# Mutations in a minibinder against a phage gp6-like head-tail connector protein

Target, the phage gp6-like head-tail connector protein: MLLPVILEKPTTLAVSLEDTKKHLDVFGFNDDDNQITDIIQAATQNLEKTLNLTLNKTKFFQYFKTFENVLRLSIFPIINIEKITYRNENNEEQTLDKNSYQLIETINGSYVCVKGHRPKTNNEIDAIKIFFYGGYEGDDIPPSLKAAMLLHIGSLYEHREDLSNTKPISTDAYNALIWPYRRPKV

Starting binder, 87 residues: GEIDVKSLEELDDLIDYLEDELKSTDDPKLARALRKAIKILKDIRELIEESGPNFELSFISDGGNFDIILSLEDSDGYWDFVHFEIN

The two are predicted to dock like this:
């Protein structure tokens, strides 16, 4: 199975610099802004890895060989499907009509299902590309996950000379905040 | 995981697998979910056997949360699907 590919990285922080500085009690002090930004990014990436979850809205594509009953997307959550392209039996790239597929979100994962005629592909492992946005739109990041990131950021900022370890502090408060969003791996 | 089914033989194998899981479980919540899933799969089996459409079915499971996605192909080659969610 081929891993999803990032097409467009996010341009905003999951927790704003301003809100973070209020949390750190450094509002109005700008000398550490670049370091704080790096810490926000580290805490965000660590939480994404811990939960197997995308926080910032990110554009991806994922490869598939043929149109099966379901096509499982490896990213969660899914905002929307942008388009589906495939190479036909003549190696010509085609775009699947938007009305011919639907995203089904379940507690067990996100699945794309094709309605109508299922096109034939050239049967290569990369014949189909599903282009999609994963993560959370705008301010839709759950507040408990934002709170967990702020706890982790606070610890990283307090110990900023020792930023060689990017894993979050495993505290009861941190773990309680993130626990409801844990996802089993497929 | 995910179990994909494209024939009545494979559907019967899936039903048998779930019935064996039901016999071996002590968890009453899992047992209730398995009974619901087995009933739905048997009803689907009867529908397919009687009417005879081409079908594909995906059984998706994690810890007693089940999803069944059934796709049916009509005589013109058009697929449509139904989603059953079991908690």
């Amino acid at each position: 199975m081929l891993l999803p590919v990032i097409l467009e990285k996010p341009t905003t922080l999951a927790v704003s610099l301003e809100d973070t500085k209020k949390h750190l009690d450094v509002f109005g002090f700008n000398d550490d802004d670049n370091q704080i930004t790096d810490i926000i990014q580290a805490a965000t990436q660590n939480l994404e890895k811990t939960l197997n979850l995308t926080l910032n809205k990110t554009k991806f594509f994922q490869y598939f060989k043929t149109f099966e009953n379901v096509l499982r997307l490896s990213i969660f959550p899914i905002i929307n499907i942008e388009k589906i392209t495939y190479r036909n039996e003549n190696n010509e790239e085609q775009t699947l009509d938007k009305n011919s597929y639907q995203l089904i979100e379940t507690i067990n994962g996100s699945y794309v299902c094709v309605k109508g005629h299922r096109p034939k592909t050239n049967n290569e492992i990369d014949a189909i590309k599903i282009f999609f946005y994963g993560g959370y739109e705008g301010d839709d990041i759950p507040p408990s996950l934002k709170a967990a990131m702020l706890l982790h950021i606070g610890s990283l900022y307090e110990h900023r000379e020792d930023l060689s370890n990017t894993k979050p502090i495993s505290t009861d408060a941190y773990n309680a905040l993130i626990w409801p969003y844990r996802r089993p791996k497929v | 995981g995910e179990i994909d089914v494209k024939s009545l033989e494979e559907l019967d194998d899936l039903i048998d697998y779930l019935e064996d899981e039901l016999k071996s479980t002590d968890d009453p919540k899992l047992a209730r979910a398995l009974r619901k899933a087995i009933k739905i799969l048997k009803d689907i089996r009867e529908l397919i056997e009687e009417s005879g459409p081409n079908f594909e079915l995906s059984f998706i499971s994690d810890g007693g949360n089940f999803d069944i996605i059934l796709s049916l192909e009509d005589s013109d080659g058009y697929w449509d699907f139904v989603h059953f969610e079991i908690n």

The site comprised target strand residues, including I104, T106, Y111 and C113, and loops bearing E68–V70, I107–N108, K115–R118 and P184. The binder met it mainly through strands 2, 3 and 4. All structures were computed, so every effect on binding is a prediction rather than a measurement. Mutations always refer to the binder.

## 1. I60K, S71N and D76Y

In the starting binder, I60 (strand 2) lay against target N108 and Y111, S71 (strand 3) hydrogen-bonded to target N69, and loop residue D76 grazed target H117. Relative to that design, the mutations were predicted to strongly disfavor complex formation. No reliable pose emerged, and they were dropped. A charge at the hydrophobic position 60 may have been costly, but no mutation was isolated.

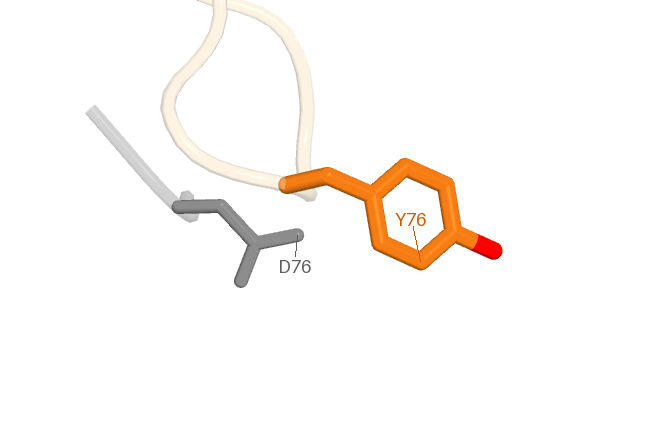
D76Y overlaid on the earlier pose, with the old side chain gray and the new one orange; target residues, blue in close-ups, are too distant to appear. Here and below, any dashes link polar atoms that lie close in one sampled model; a bond that most other predictions lack is treated as absent in the text.

## 2. E56L, I60A and H83M

E56 (strand 2) formed a salt bridge with target R118 and hydrogen-bonded to the backbone of target N69, while sitting near the like-charged E68. I60 touched target N108 and Y111, and H83 (strand 4) touched target I104. Against the starting design, the variant was predicted to be a much poorer binder. The complex could not be modeled with confidence. Leucine can form neither of the polar side-chain interactions of E56, which may have contributed.

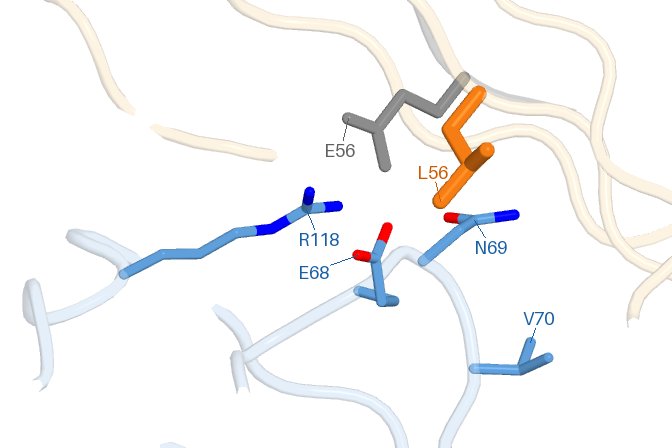
E56L overlaid on the earlier pose, with target E68, N69, V70 and R118.

## 3. L70V and F81P

Binder L70 (strand 3) had no stable target contact, whereas F81 (strand 4) rested on target Q102, I104, C113 and K115. The pair likely favored complex formation, according to the models, and was carried forward.

P81 kept these contacts except I104. Binder I69 left target C113 for I104 and Y111, D80 gained a salt bridge with target K115, and D62 lost a backbone hydrogen bond to target N108. Binder V70 remained uninvolved. The smaller proline may have let its neighbors settle against the target, although L70V could also have adjusted the sheet.

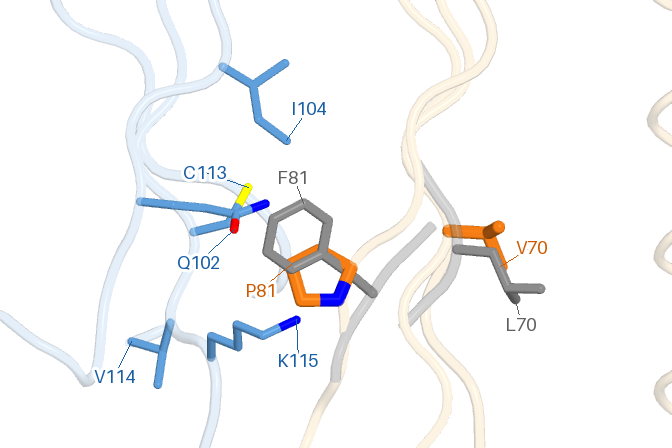
F81P and L70V, with target Q102, I104, C113, V114 and K115.

## 4. S58D and D76G

S58 (strand 2) hydrogen-bonded to target N69 and touched target V70, while D76 now had no lasting contact. With these mutations, predicted binding worsened compared with the step 3 design, which was retained. D58 kept the serine's contacts, but the salt bridges from binder K6 to target E68 and from D80 to target K115 disappeared. Those losses may have outweighed the relief of E56 moving away from E68.

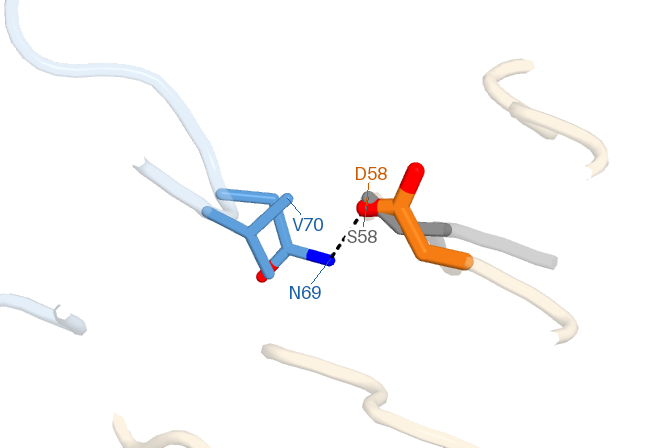
S58D, with target N69 and V70.

## 5. K6H, L57H and Y78N

Loop residue K6 paired with target E68, L57 (strand 2) brushed target N69, and Y78 (strand 4) lay against target G116. Relative to the best design so far, the set appeared in the models to strongly disfavor complex formation. It gave no dependable pose and was discarded. Losing a positive charge and an aromatic surface, or placing a polar residue within the sheet, could each have played a part.

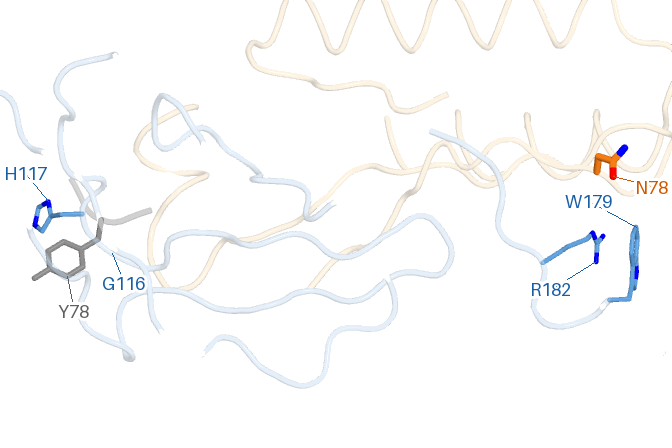
Y78N overlaid on the earlier pose, with target G116, H117, W179 and R182.

## 6. E56R, D67V and D80E

E56 and D80 (strand 4) formed salt bridges with target R118 and K115, respectively. D67 (strand 3) touched target T106 and hydrogen-bonded to N108. Against the best design so far, the mutations were predicted to leave a poorer binder and were not kept.

R56 placed a positive charge beside target R118, V67 touched T106 and N108 without hydrogen bonding, and E80 lost K115. New contacts from binder S71 to R118 and from E85 to T106 apparently did not make up for the weaker polar complementarity.

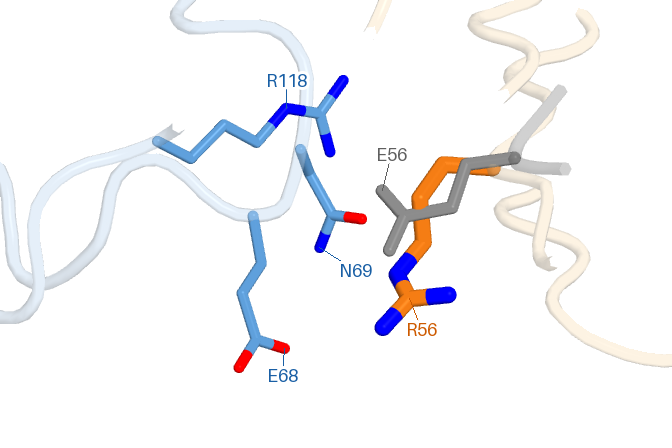
E56R, with target E68, N69 and R118.

## 7. E56Q, I60A and S61F

These strand 2 mutations replaced the E56 that paired with target R118, the I60 that touched target N108 and Y111, and the S61 that skimmed N108. In the models, they likely left complex formation about unaffected, and the step 3 design stood.

Q56 kept the N69 contacts, hydrogen-bonded to R118 and removed the like-charge pairing with E68. A60 lost Y111, but it and D62 gained backbone hydrogen bonds to N108, which F61 only skimmed. Unlike leucine or arginine, glutamine seems able to stand in for E56, and I60A alone probably did not explain step 2.

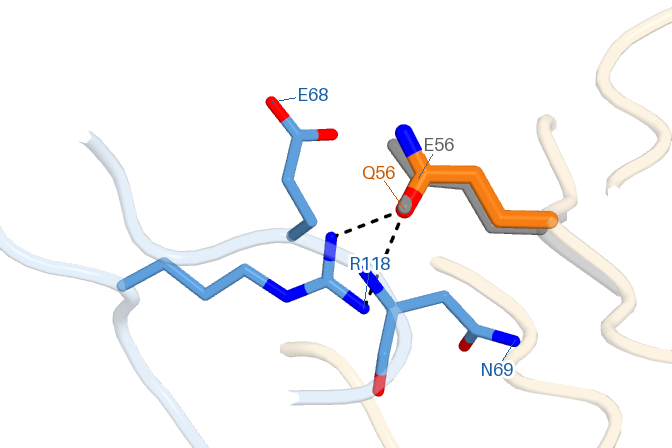
E56Q, with target E68, N69 and R118.

## 8. S58D, D62N and F84Y

S58 contacted target N69 and V70, D62 (strand 2) touched target P184, and F84 (strand 4) had no persistent partner. Predicted binding held roughly level with the best design so far, so none was adopted. N62 added hydrogen bonds to the backbone of target P184 and K185, D58 kept its contacts, and Y84 made none. As in step 4, binder K6 and E56 both drew away from target E68. Gains and losses may have canceled.

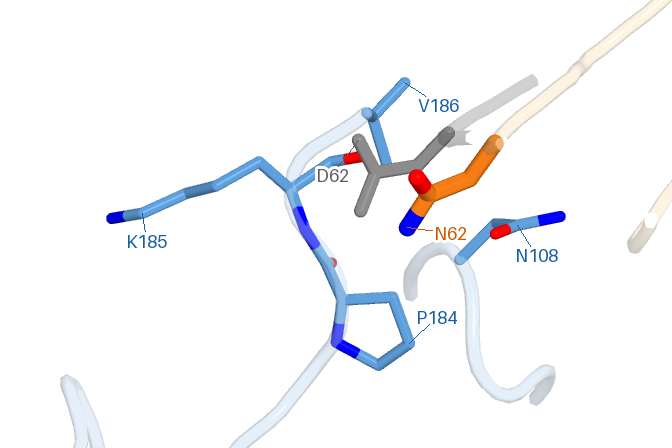
D62N, with target N108, P184, K185 and V186.

## 9. E2H, D62N and F66I

E2 (strand 1) lightly touched target V70, R72 and Y111, D62 rested on target P184, and F66 (strand 3) grazed target N108. Relative to the step 3 design, the set was predicted to favor complex formation, and it became the best design so far.

N62 again hydrogen-bonded to the backbone of P184 and K185, while H2 and I66 made only marginal contacts. An amide can donate hydrogen bonds to backbone carbonyls, which aspartate ordinarily cannot. This offered a plausible explanation, but D62N had brought no net gain in step 8, so its companions may have mattered.

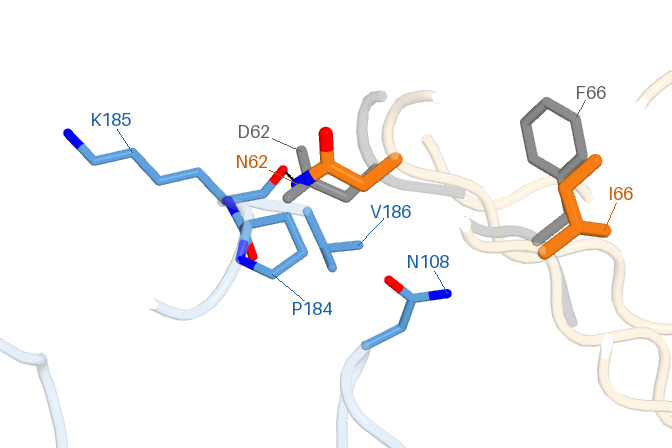
D62N and F66I, with target N108, P184, K185 and V186.

## 10. D4A, E10D and K29R

D4 (strand 1), E10 (helix 1) and K29 (helix 2) all lacked stable target contacts. Against the step 9 design, the variant was predicted to be a far poorer binder and was dropped. No trustworthy pose was obtained. The contacts did not explain this, although an effect on the binder's own fold was possible.

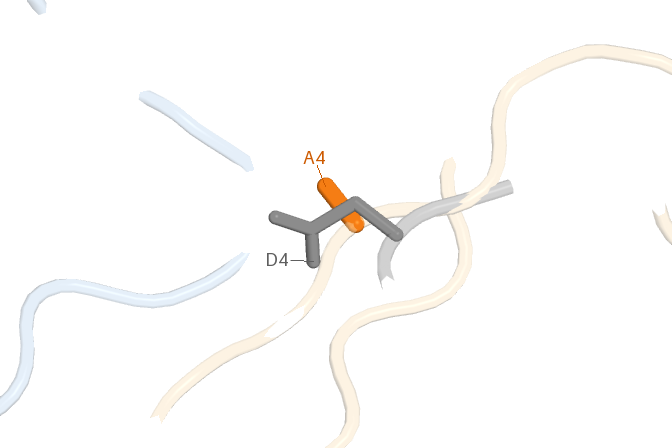
D4A overlaid on the earlier pose, with no target residue near enough to draw.

## 11. K42R, E46A and S61A

K42 and E46 (helix 2) did not engage the target, and S61 only skimmed target N108. The mutations likely left modeled complex formation about unaffected and were not retained. Contacts were unchanged, consistent with these side chains contributing little to the interface.

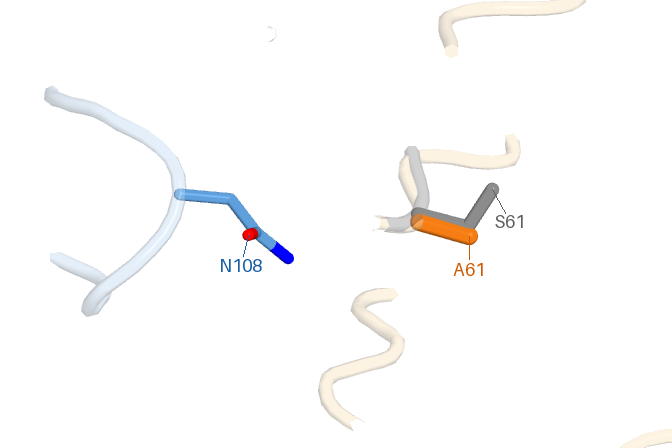
S61A, with target N108.

## 12. K42R and S58D

K42 had no lasting partner, while S58 hydrogen-bonded to target N69 and touched target V70. Predicted binding worsened sharply, and the step 9 design stood.

D58 now lay against target T106, suggesting a shifted pose. Binder I69 lost target I104, and G77 lost its backbone hydrogen bond to target H117. R42 made no contact and had been tolerated in step 11, making S58D the likelier cause, although step 8 had accommodated it.

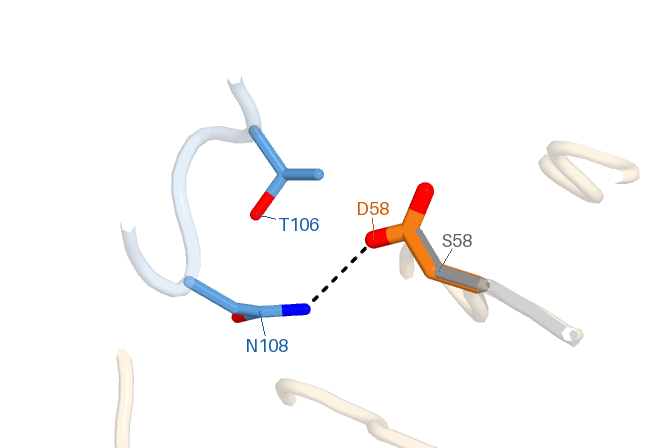
S58D with the old binder overlaid on the new pose, showing target T106 and N108.

## 13. K29R, L47Y and S75K

Neither K29 and L47 (helix 2) nor loop residue S75 contacted the target consistently. Relative to the best design so far, the set seemed to leave predicted complex formation about the same and was not adopted. The new residues also stayed clear, and the loss of binder I69's contact with target I104 carried no evident cost. K29R alone was thus unlikely to explain step 10.

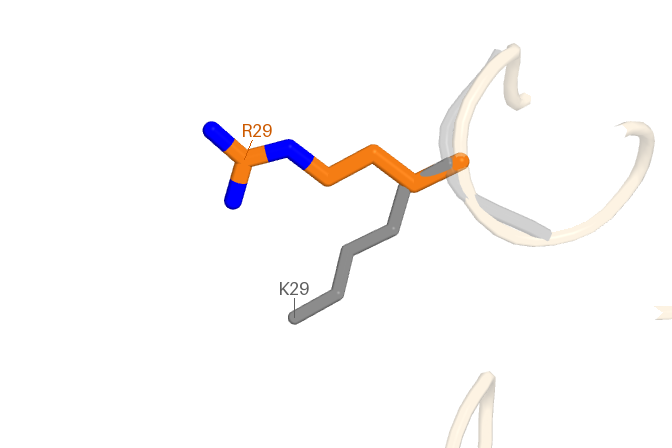
K29R, with no target residue near enough to draw.

## 14. E10D and E85A

E10 had no stable partner, and E85 (strand 4) brushed target T106. Against the best design so far, the pair was predicted to leave an essentially unchanged binder and was set aside. Neither new residue engaged the target, so the T106 contact appeared dispensable. With E10D also tolerated, D4A or the particular combination became the likelier cause in step 10.

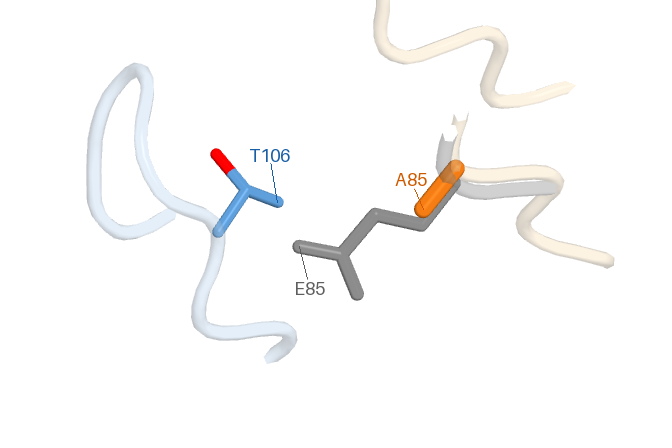
E85A, with target T106.

## 15. S24R, P53L and S58D

S24 (helix 1) and loop residue P53 made no regular contact, while S58 met target N69 and V70. In the models, the mutations likely left complex formation little affected, and none was kept. D58 preserved both contacts, although binder N62 lost its hydrogen bond to the target P184 backbone. Aspartate at 58 therefore seemed dependent on context, being tolerated in some combinations but never part of a gain.

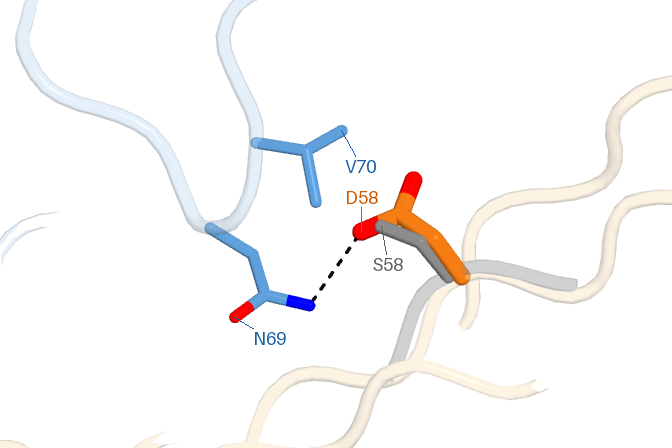
S58D, with target N69 and V70.

## 16. K42R and P53L

Neither K42 nor P53 had a stable target contact. Predicted binding held approximately steady, and the step 9 design remained. Both replacements stayed off the interface, further suggesting that K42R alone had not caused the decline in step 12.

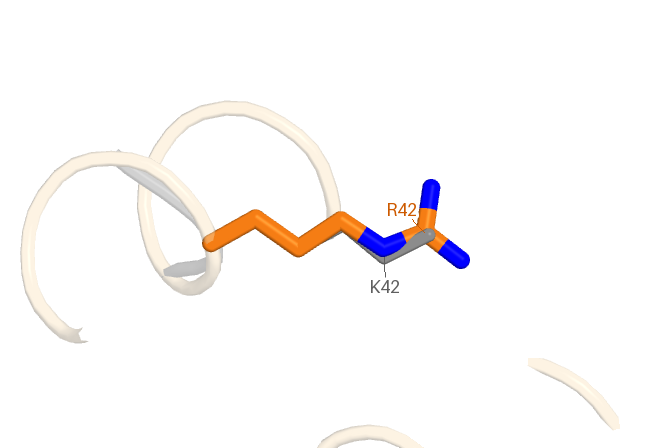
K42R, with no target residue near enough to draw.

## 17. S58Y, D67L and W79S

S58 hydrogen-bonded to target N69, and D67 to target T106 and N108. W79 (strand 4) paired backbone to backbone with target G116 and lay against R118. Relative to the best design so far, the set was predicted to strongly disfavor complex formation and was rejected.

Y58 touched target V70 and Y111, and L67 touched T106 and Y111, but both lost their hydrogen bonds. S79 kept and supplemented the G116 pairing but no longer reached R118. Binder N62 and G77 also lost hydrogen bonds to target P184 and H117. Added hydrophobic contact apparently could not replace these polar interactions and the tryptophan's broad ring.

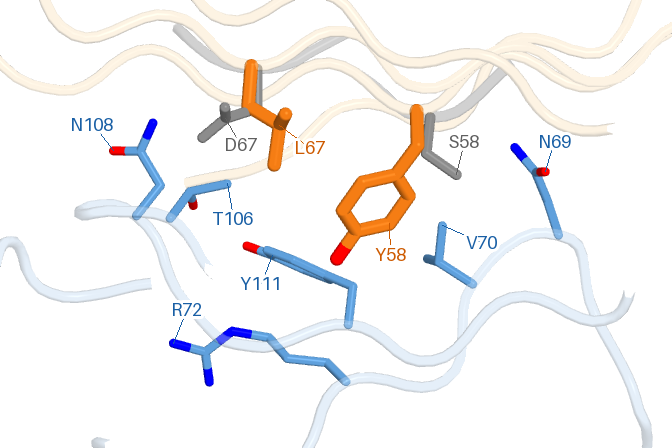
D67L and S58Y, with target N69, V70, R72, T106, N108 and Y111.

## Final design

The step 9 design was the best overall, carrying E2H, D62N, F66I, L70V and F81P. It had a confidently modeled interface and was predicted to bind better than the start.

Final binder: GHIDVKSLEELDDLIDYLEDELKSTDDPKLARALRKAIKILKDIRELIEESGPNFELSFISNGGNIDIIVSLEDSDGYWDPVHFEIN

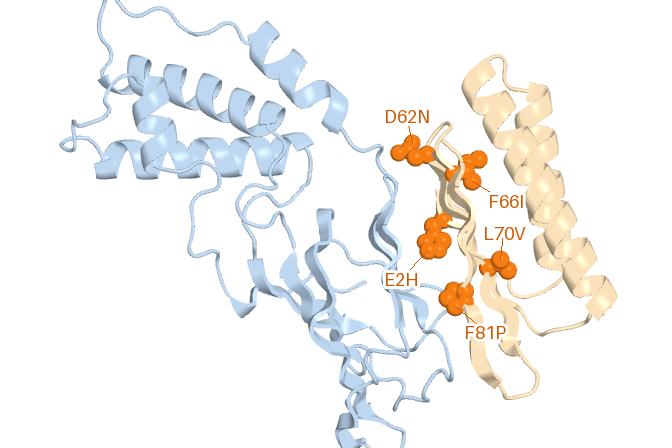
The final complex, with the target pale blue, the binder pale orange and side chains that differ from the start as orange spheres.

## What the predictions favor

Because mutations came in groups, the preferences at single positions remain inferences. The predictions favor a binder sheet that keeps backbone hydrogen bonds from N65, I69, G77 and W79 to target N108, N69, H117 and G116, respectively.

Around these, the target appears to want glutamate or glutamine at binder position 56 facing R118, serines at 58 and 71 beside N69, and aspartate at 67 and 80 for T106/N108 and K115. Asparagine at 62 suits the backbone of target P184 and K185. Nonpolar contact came from binder I60 and I69 against target Y111, from the rings of Y78 and W79 along target G116–R118, and from a compact P81 against target C113, with H83 covering I104.

The predictions argue against a positive charge or leucine at binder position 56, aspartate or tyrosine at 58, hydrophobic residues at 67, and small replacements for the aromatics at 78 and 79. Mutations away from the interface were mostly neutral, although the set containing D4A showed that they were not always safe.